# Mutating a minibinder against phage repressor CI

Target, phage repressor protein CI from Hafniaceae: MKFQGGESAVQRLMQAYGFTMKKQLGDHLGAGTGTISTWVKRDYFPGEAIVRCALETGVSLEWLASGVGEPIKSGKERSEDGTLICIKVQKLVDGVLIDAGELVTNAKGILVKPKRPLFIELKDTSYLVEIDFCSVAEGYWLMSRGEFISIENIVLLPGNCFFINGVSWPREEVVLLGKVVSKTIIL

Starting minibinder, 69 residues: SDRKQERFALAVRLYKRYGNSEELRQLILRFARAIDEEDEEAIERYKRELLRLAAILERRRRIIDKILN

Predicted starting complex, target first:
């Protein structure tokens, strides 16, 4: 993969942001128009600006850096109102996940729809889990500690630690697998 | 320039594989700035931090893949 600077990089940045003038790009980045012109003149590869653009616009970092591929902003998904969806199911038994088939349900019945759902069954409780999460927050999580898989509530502590069931765990000892987005209790 | 290319290629690969991680996104931004500034100490520091985080994210990915397959 070869990363191209200069005019081509500036043009891809402008395309991603929807700008028609280099002044707009310079203003957005907090750089003077002289800076953008210098990038072009010197065939400069502006790595930070390229990463920033990918983060702000969702345009492919690979395309921004190299021109290879498509700039791709989210393809449309088909409307699935009233459509049945299929969610993979796992039983959680004594720290082990066991394949339990799939759940077919109406998408409209799901209040918070995960991008990549996993359904976890325990004896009296079921959990809908998002496995394509982007950040760590407090709340219930599907996790692995060693080989043991569980669903636990996490409180964030200073010093890069999780507080789980009254015990402080270094974050490197806990592998977060998915964020619990809903819980169903069988009475 | 070969060095800048190799360093930024690492950033692109990690972003492609783990770019849904907000922590990794922020590290890549700092790494890219360090590369632009030719700050050799910062480049090596952020590279080590990126590789450590990537190992954690790879372990997560492998476990998820086993669950789904």

The site combines a hydrophobic patch (target Phe3, Phe45, Val51, Leu55 and Leu61) with acidic Glu48 and Glu62. Binder helices 1 and 2 cover it, while in the starting design helix 3 and the tail reach target Ile131, Val175 and Leu177.

All structures and binding outcomes here are computed predictions, not measurements. Each mutant is compared with the template, the best design so far, and its mutations are dropped unless stated otherwise.

## F8I and D36M

Binder Phe8, in helix 1, nestles among target Phe3, Phe45, Gly47, Val51 and Ala65. Binder Asp36, in helix 2, hydrogen-bonds to the backbone of target Gly47 and Glu48. Is this mutant predicted to bind worse than the template?

Result: Yes, far worse. Ile8 reaches only target Gly47, Met36 loses the hydrogen bonds, and binder Lys4 and Gln5 lose theirs too. Either mutation could be responsible.

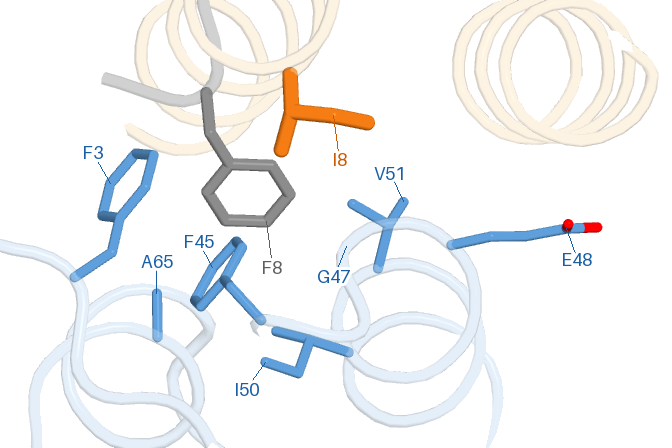
F8I near target Phe3, Phe45 and Gly47, with the old side chain gray, the new one orange and target residues blue. Throughout, dashed lines are the polar contacts of just the one model drawn; the description keeps to bonds found in a majority of the models.

## K16E and I64R

Binder Lys16, in helix 1, forms a salt bridge with target Glu62, and Ile64 in the tail touches target Ile131 and Leu177. Does this pair make a better predicted binder?

Result: Yes, and it becomes the template. The contacts do not explain why: Glu16 and Arg64 now sit near like charges, target Glu62 and Arg116 respectively.

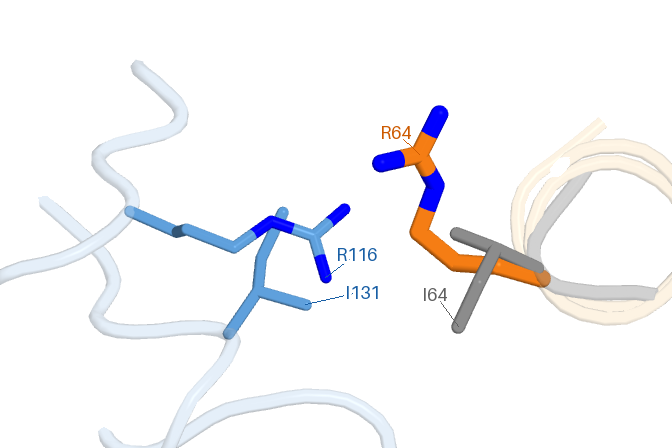
I64R, superimposed, with target Arg116 and Ile131.

## Q5M and V12F

In helix 1, binder Gln5 hydrogen-bonds to the backbone of target Phe3, while Val12 touches target Phe3, Leu61 and Glu62. Does predicted binding go up, go down or stay flat?

Result: Down, sharply. Both new side chains reach target Phe45, but binder positions 4 and 5 lose their hydrogen bonds. Methionine cannot replace glutamine's amide, and the larger Phe12 may crowd its neighbors.

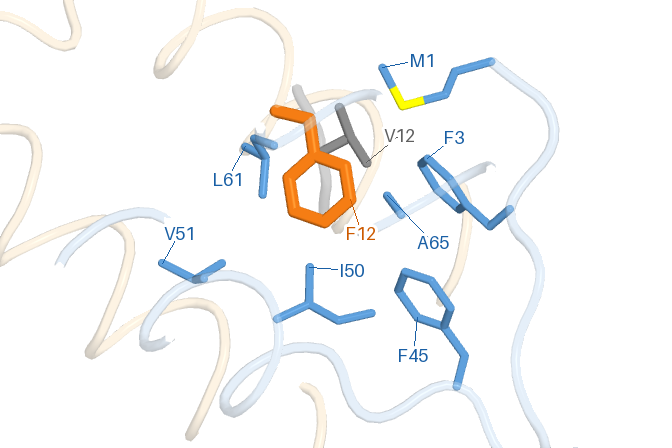
V12F with target Phe3, Phe45 and Leu61.

## Q5A and Y15H

Binder Gln5 bonds to target Phe3, and Tyr15, further along helix 1, rests on target Leu55 and Leu61. Do these mutations favor or disfavor predicted binding?

Result: They disfavor it. Ala5 touches target Phe3 without a hydrogen bond, and His15 keeps only target Leu61. The lost bond and poorer cover of target Leu55 may both matter.

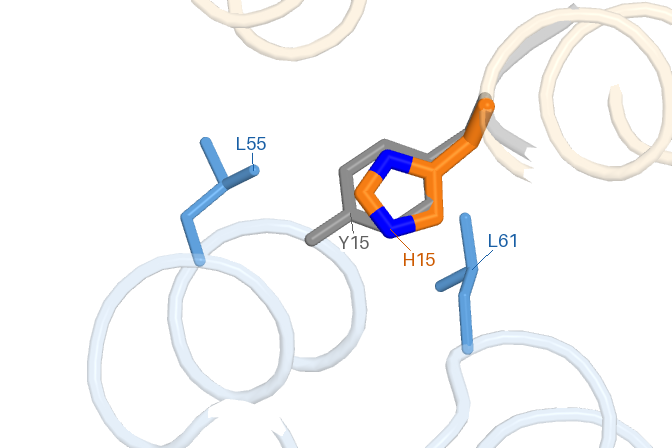
Y15H, superimposed, with target Leu55 and Leu61.

## R25F and A32S

In helix 2, binder Arg25 lies against target Leu55, and Ala32 against target Val51. Is this mutant expected to bind worse than the template?

Result: Yes, worse, despite new contacts elsewhere. Phe25 still meets target Leu55, while Ser32 touches target Glu48 instead of Val51. A hydroxyl may suit this spot poorly, though its effect is not isolated.

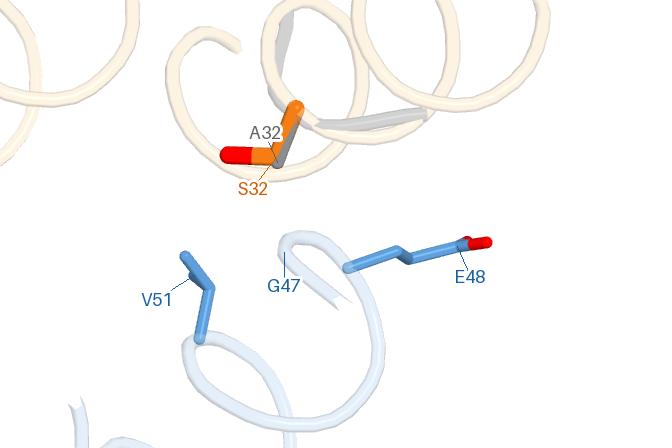
A32S, superimposed, with target Glu48 and Val51.

## D36E and I67N

Binder Asp36 bonds to the backbone of target Gly47 and Glu48, and Ile67 in the tail touches target Leu177. Do these mutations make a better binder in the model?

Result: No, a worse one. Asn67 keeps its contact, but Glu36 trades the bond to target Gly47 for one to Tyr44, and binder Lys4 leaves target Phe45. The longer acid probably fits the backbone less well.

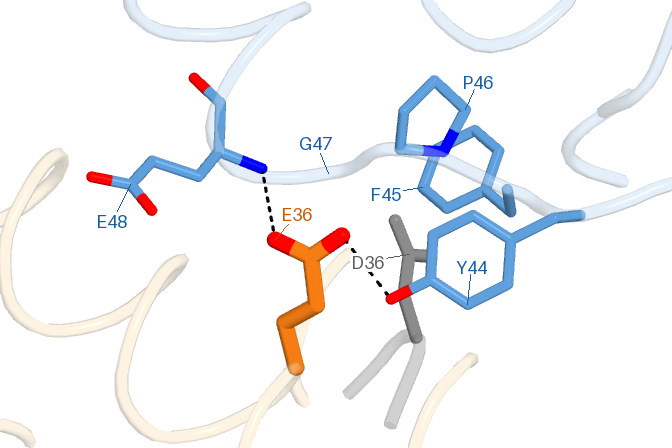
D36E with target Tyr44, Gly47 and Glu48.

## Y15F and R64P

Binder Tyr15 covers target Leu55 and Leu61, while Arg64 lies near target Arg116. Up, down or flat: where does computed binding go?

Result: Up, and both mutations join the template. Phe15 keeps both leucines, Pro64 makes no lasting target contact, and binder Phe8 gains target Leu61. Shedding a hydroxyl beside hydrophobic residues may help, as may removing a repulsion.

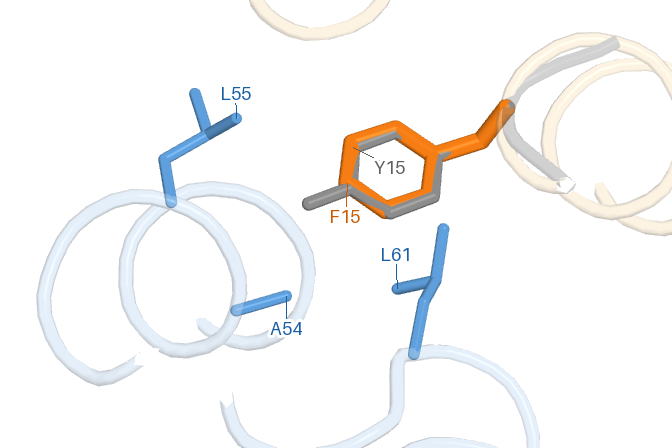
Y15F, superimposed, with target Ala54, Leu55 and Leu61.

## Q5E and V12N

Binder Gln5 bonds to target Phe3, and Val12 sits against target Phe3, Leu61 and Glu62. Is predicted binding favored or disfavored?

Result: Disfavored. Glu5 loses the hydrogen bond, and binder Asn12 and Ala9 no longer touch target Phe3. Glutamate lacks glutamine's hydrogen-bond donor, and asparagine is probably too polar for this patch.

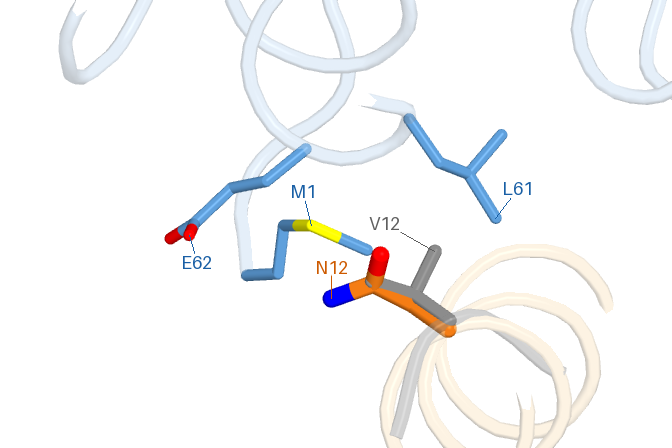
V12N, superimposed, with target Met1, Leu61 and Glu62.

## Q5L and A32Y

Binder Gln5 both touches and bonds to target Phe3, while Ala32 lies against target Glu48 and Val51. Is this mutant a better predicted binder?

Result: No, a far worse one, with no reliable placement on the target. Tyrosine may be too large for alanine's space, and leucine's side chain cannot hydrogen-bond.

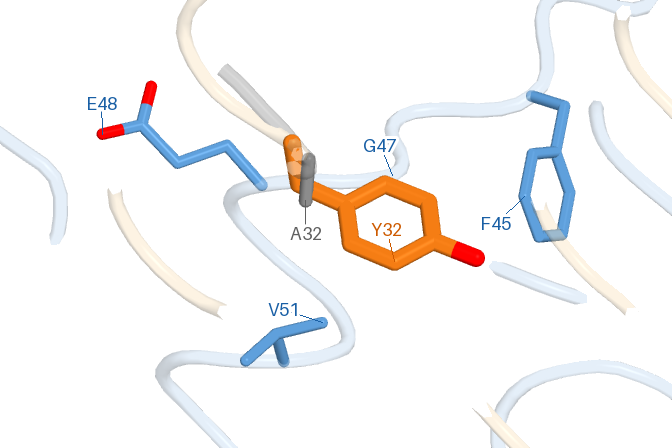
A32Y overlaid on the template's pose, with target Glu48 and Val51.

## R25F and D36N

Binder Arg25 touches target Leu55, and Asp36 holds the backbone of target Gly47 and Glu48. Is modeled binding up, down or flat?

Result: Far down, and the pose is uncertain. R25F also appeared in the milder loss with A32S, which casts suspicion on D36N. A carboxylate may be needed to meet the backbone NH groups at the start of this target helix.

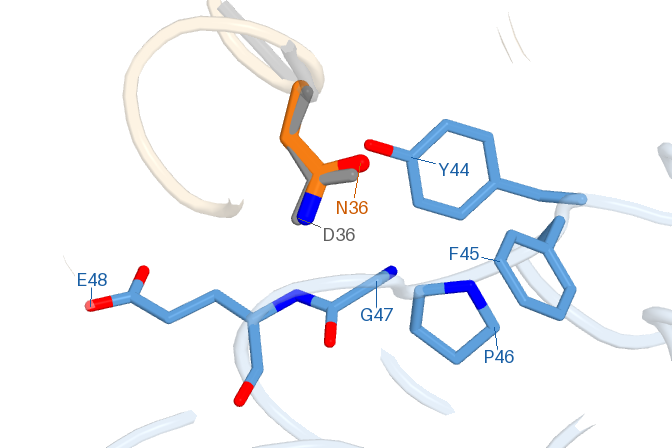
D36N overlaid on the template's pose, with target Gly47 and Glu48.

## E16K and L29H

Binder Glu16 sits near target Glu62, and Leu29, in helix 2, contacts target Val51, Arg52 and Leu55. Does this pair favor or disfavor predicted binding?

Result: Neither, it seems, so the template stays. Lys16 restores the salt bridge, while His29 keeps target Val51 and Leu55 and hydrogen-bonds to Glu48. Both mutations may be tolerated, or their effects may cancel.

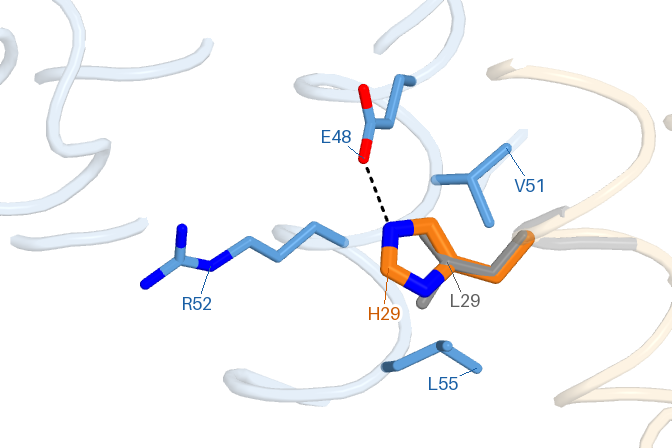
L29H, superimposed, with target Glu48, Val51 and Leu55.

## Q5Y and F15A

Binder Gln5 bonds to target Phe3, and Phe15 spans target Leu55 and Leu61. Is predicted binding worse than the template's?

Result: Yes, worse. Ala15 only grazes target Leu55, Tyr5 loses the bond and reaches target Leu61 and Glu62, and the binder shifts. Helix 1 has probably lost anchoring at both positions.

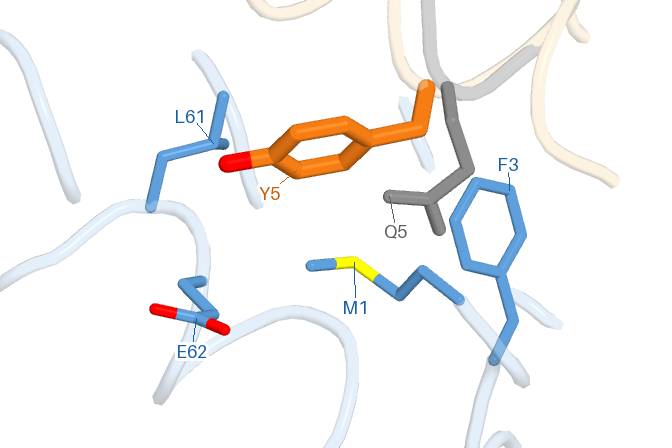
Q5Y, superimposed, with target Phe3, Leu61 and Glu62.

## V12Q and A32R

Binder Val12 meets target Phe3, Leu61 and Glu62, and Ala32 meets target Glu48 and Val51. Do these mutations improve predicted binding?

Result: No, they make it far worse, and no dependable complex emerges. Arginine could in principle pair with target Glu48 but probably lacks room, while glutamine brings polarity to a largely hydrophobic spot.

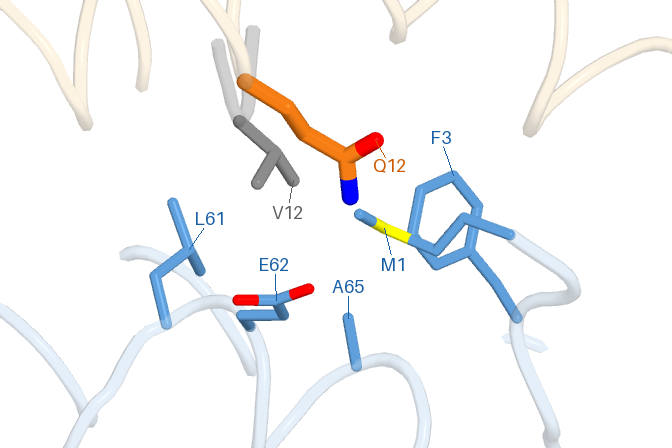
V12Q overlaid on the template's pose, with target Phe3, Leu61 and Glu62.

## V12S and L29S

Binder Val12 helps cover target Phe3 and Leu61, as Leu29 does target Val51 and Leu55. Up, down or flat: what is expected of binding?

Result: Down. Both serines merely brush those residues, suggesting that they are too small and polar to bury the patch.

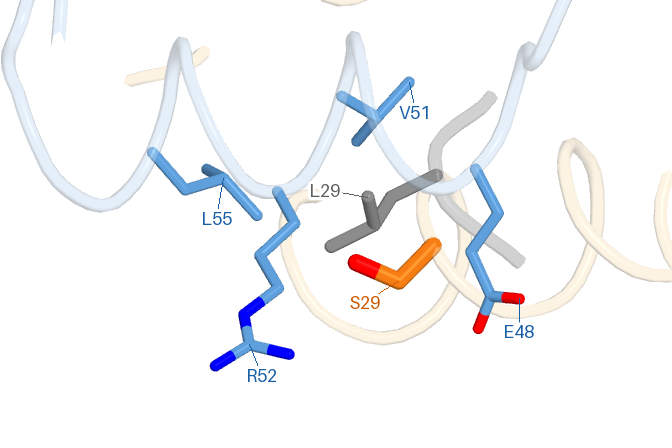
L29S with target Val51, Arg52 and Leu55.

## A9G and D36S

Binder Ala9, in helix 1, touches target Phe3, and Asp36 bonds to target Gly47 and Glu48. Do the mutations favor or disfavor computed binding?

Result: They strongly disfavor it. Both new residues make scant contact, the pose moves, and binder Lys4 loses its bond to target Phe45. Serine seems unable to replace the carboxylate, and glycine may loosen the helix.

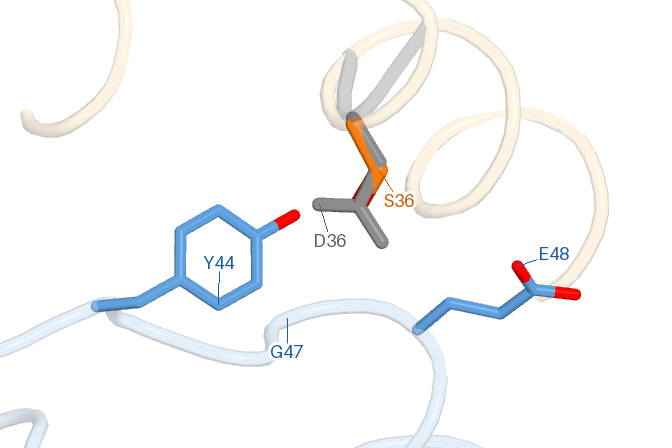
D36S, superimposed, with target Tyr44, Gly47 and Glu48.

## A32L and R33I

In helix 2, binder Ala32 and Arg33 both touch target Glu48, and the alanine also meets target Val51. Is this mutant predicted to be worse than the template?

Result: Yes, far worse, with no trustworthy pose. Every larger replacement for Ala32 has accompanied a loss, suggesting tight space, although none was tried alone.

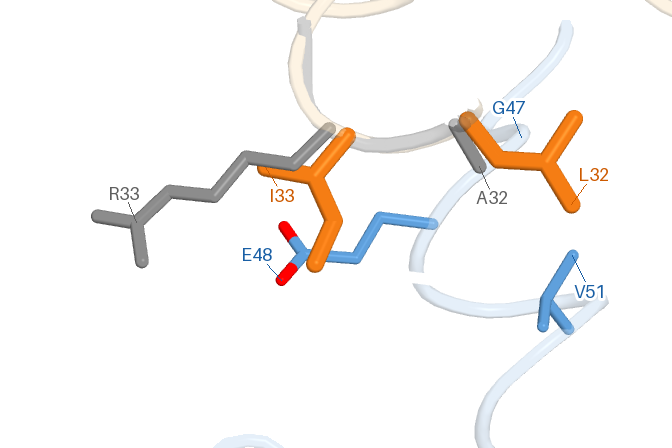
A32L and R33I overlaid on the template's pose, with target Gly47, Glu48 and Val51.

## F8K and R25W

Binder Phe8 is surrounded by target residues including Phe3, Phe45, Ile50 and Val51, and Arg25 lies on target Leu55. Does this pair make a better predicted binder?

Result: No, a far worse one that cannot be placed reliably. Burying lysine's charge in a hydrophobic pocket is probably costly, and tryptophan's bulk may contribute.

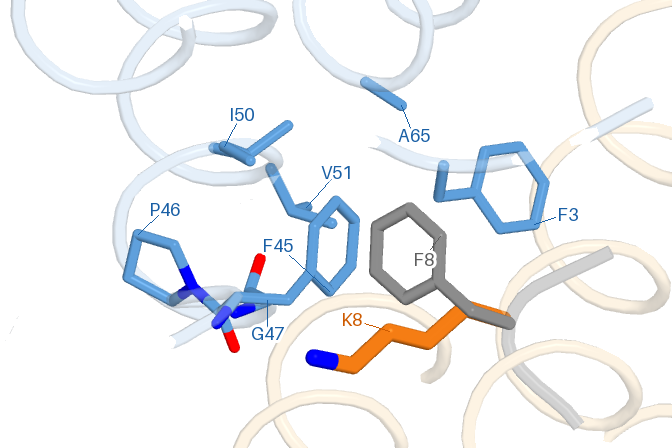
F8K overlaid on the template's pose, with target Phe3, Phe45 and Val51.

## F8E and R25Y

Again, binder Phe8 fills the pocket beside target Phe45, and Arg25 touches target Leu55. Does predicted binding go up, go down or stay flat?

Result: Down, steeply, without a settled pose. Mutants with either charge at position 8 fare badly, consistent with a nonpolar pocket, though both also replace Arg25.

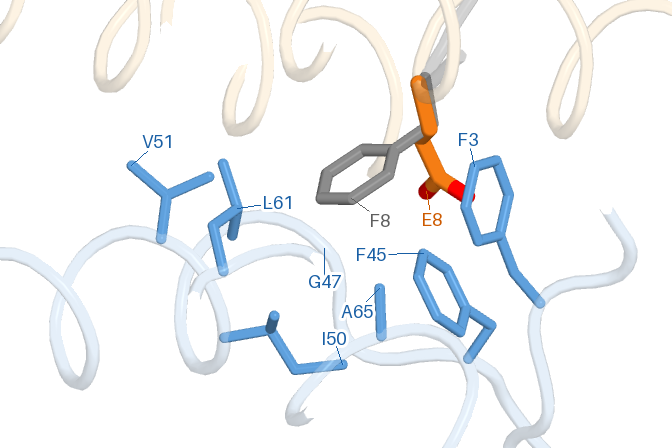
F8E overlaid on the template's pose, with target Phe45, Ile50 and Leu61.

## What the predictions favor

The best design carries Y15F, K16E and I64P (by way of I64R), and is predicted to bind far better than the start.

Its sequence: SDRKQERFALAVRLFERYGNSEELRQLILRFARAIDEEDEEAIERYKRELLRLAAILERRRRIPDKILN

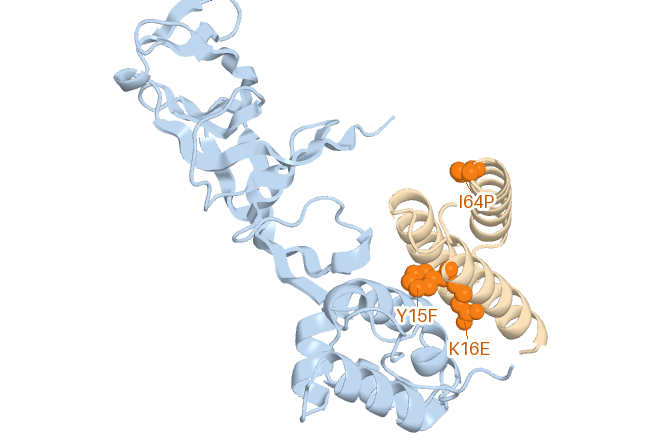
The final complex, with the target pale blue, the binder pale orange and side chains that differ from the start as orange spheres.

Helices 1 and 2 carry this confidently modeled interface, with no steady contacts from helix 3 or the tail. Since mutations came in pairs, preferences at single positions remain inferences.

On the binder, the predictions favor an aromatic Phe8 in the pocket, a compact hydrophobic Val12, Phe15 across the target's leucines, and small alanines at 9 and 32. Position 29 seems to need enough bulk to cover target Val51 and Leu55, as leucine or histidine provides. Around this core, binder Lys4, Gln5 and Asp36 hydrogen-bond to the target backbone, whereas a salt bridge from position 16 appears dispensable.

The predictions argue against charge or a smaller side chain at binder position 8, polar or bulky residues at 12, anything larger than alanine at 32, and replacing Gln5 or Asp36. Aromatic replacements for Arg25 appear only in mutants predicted to bind worse.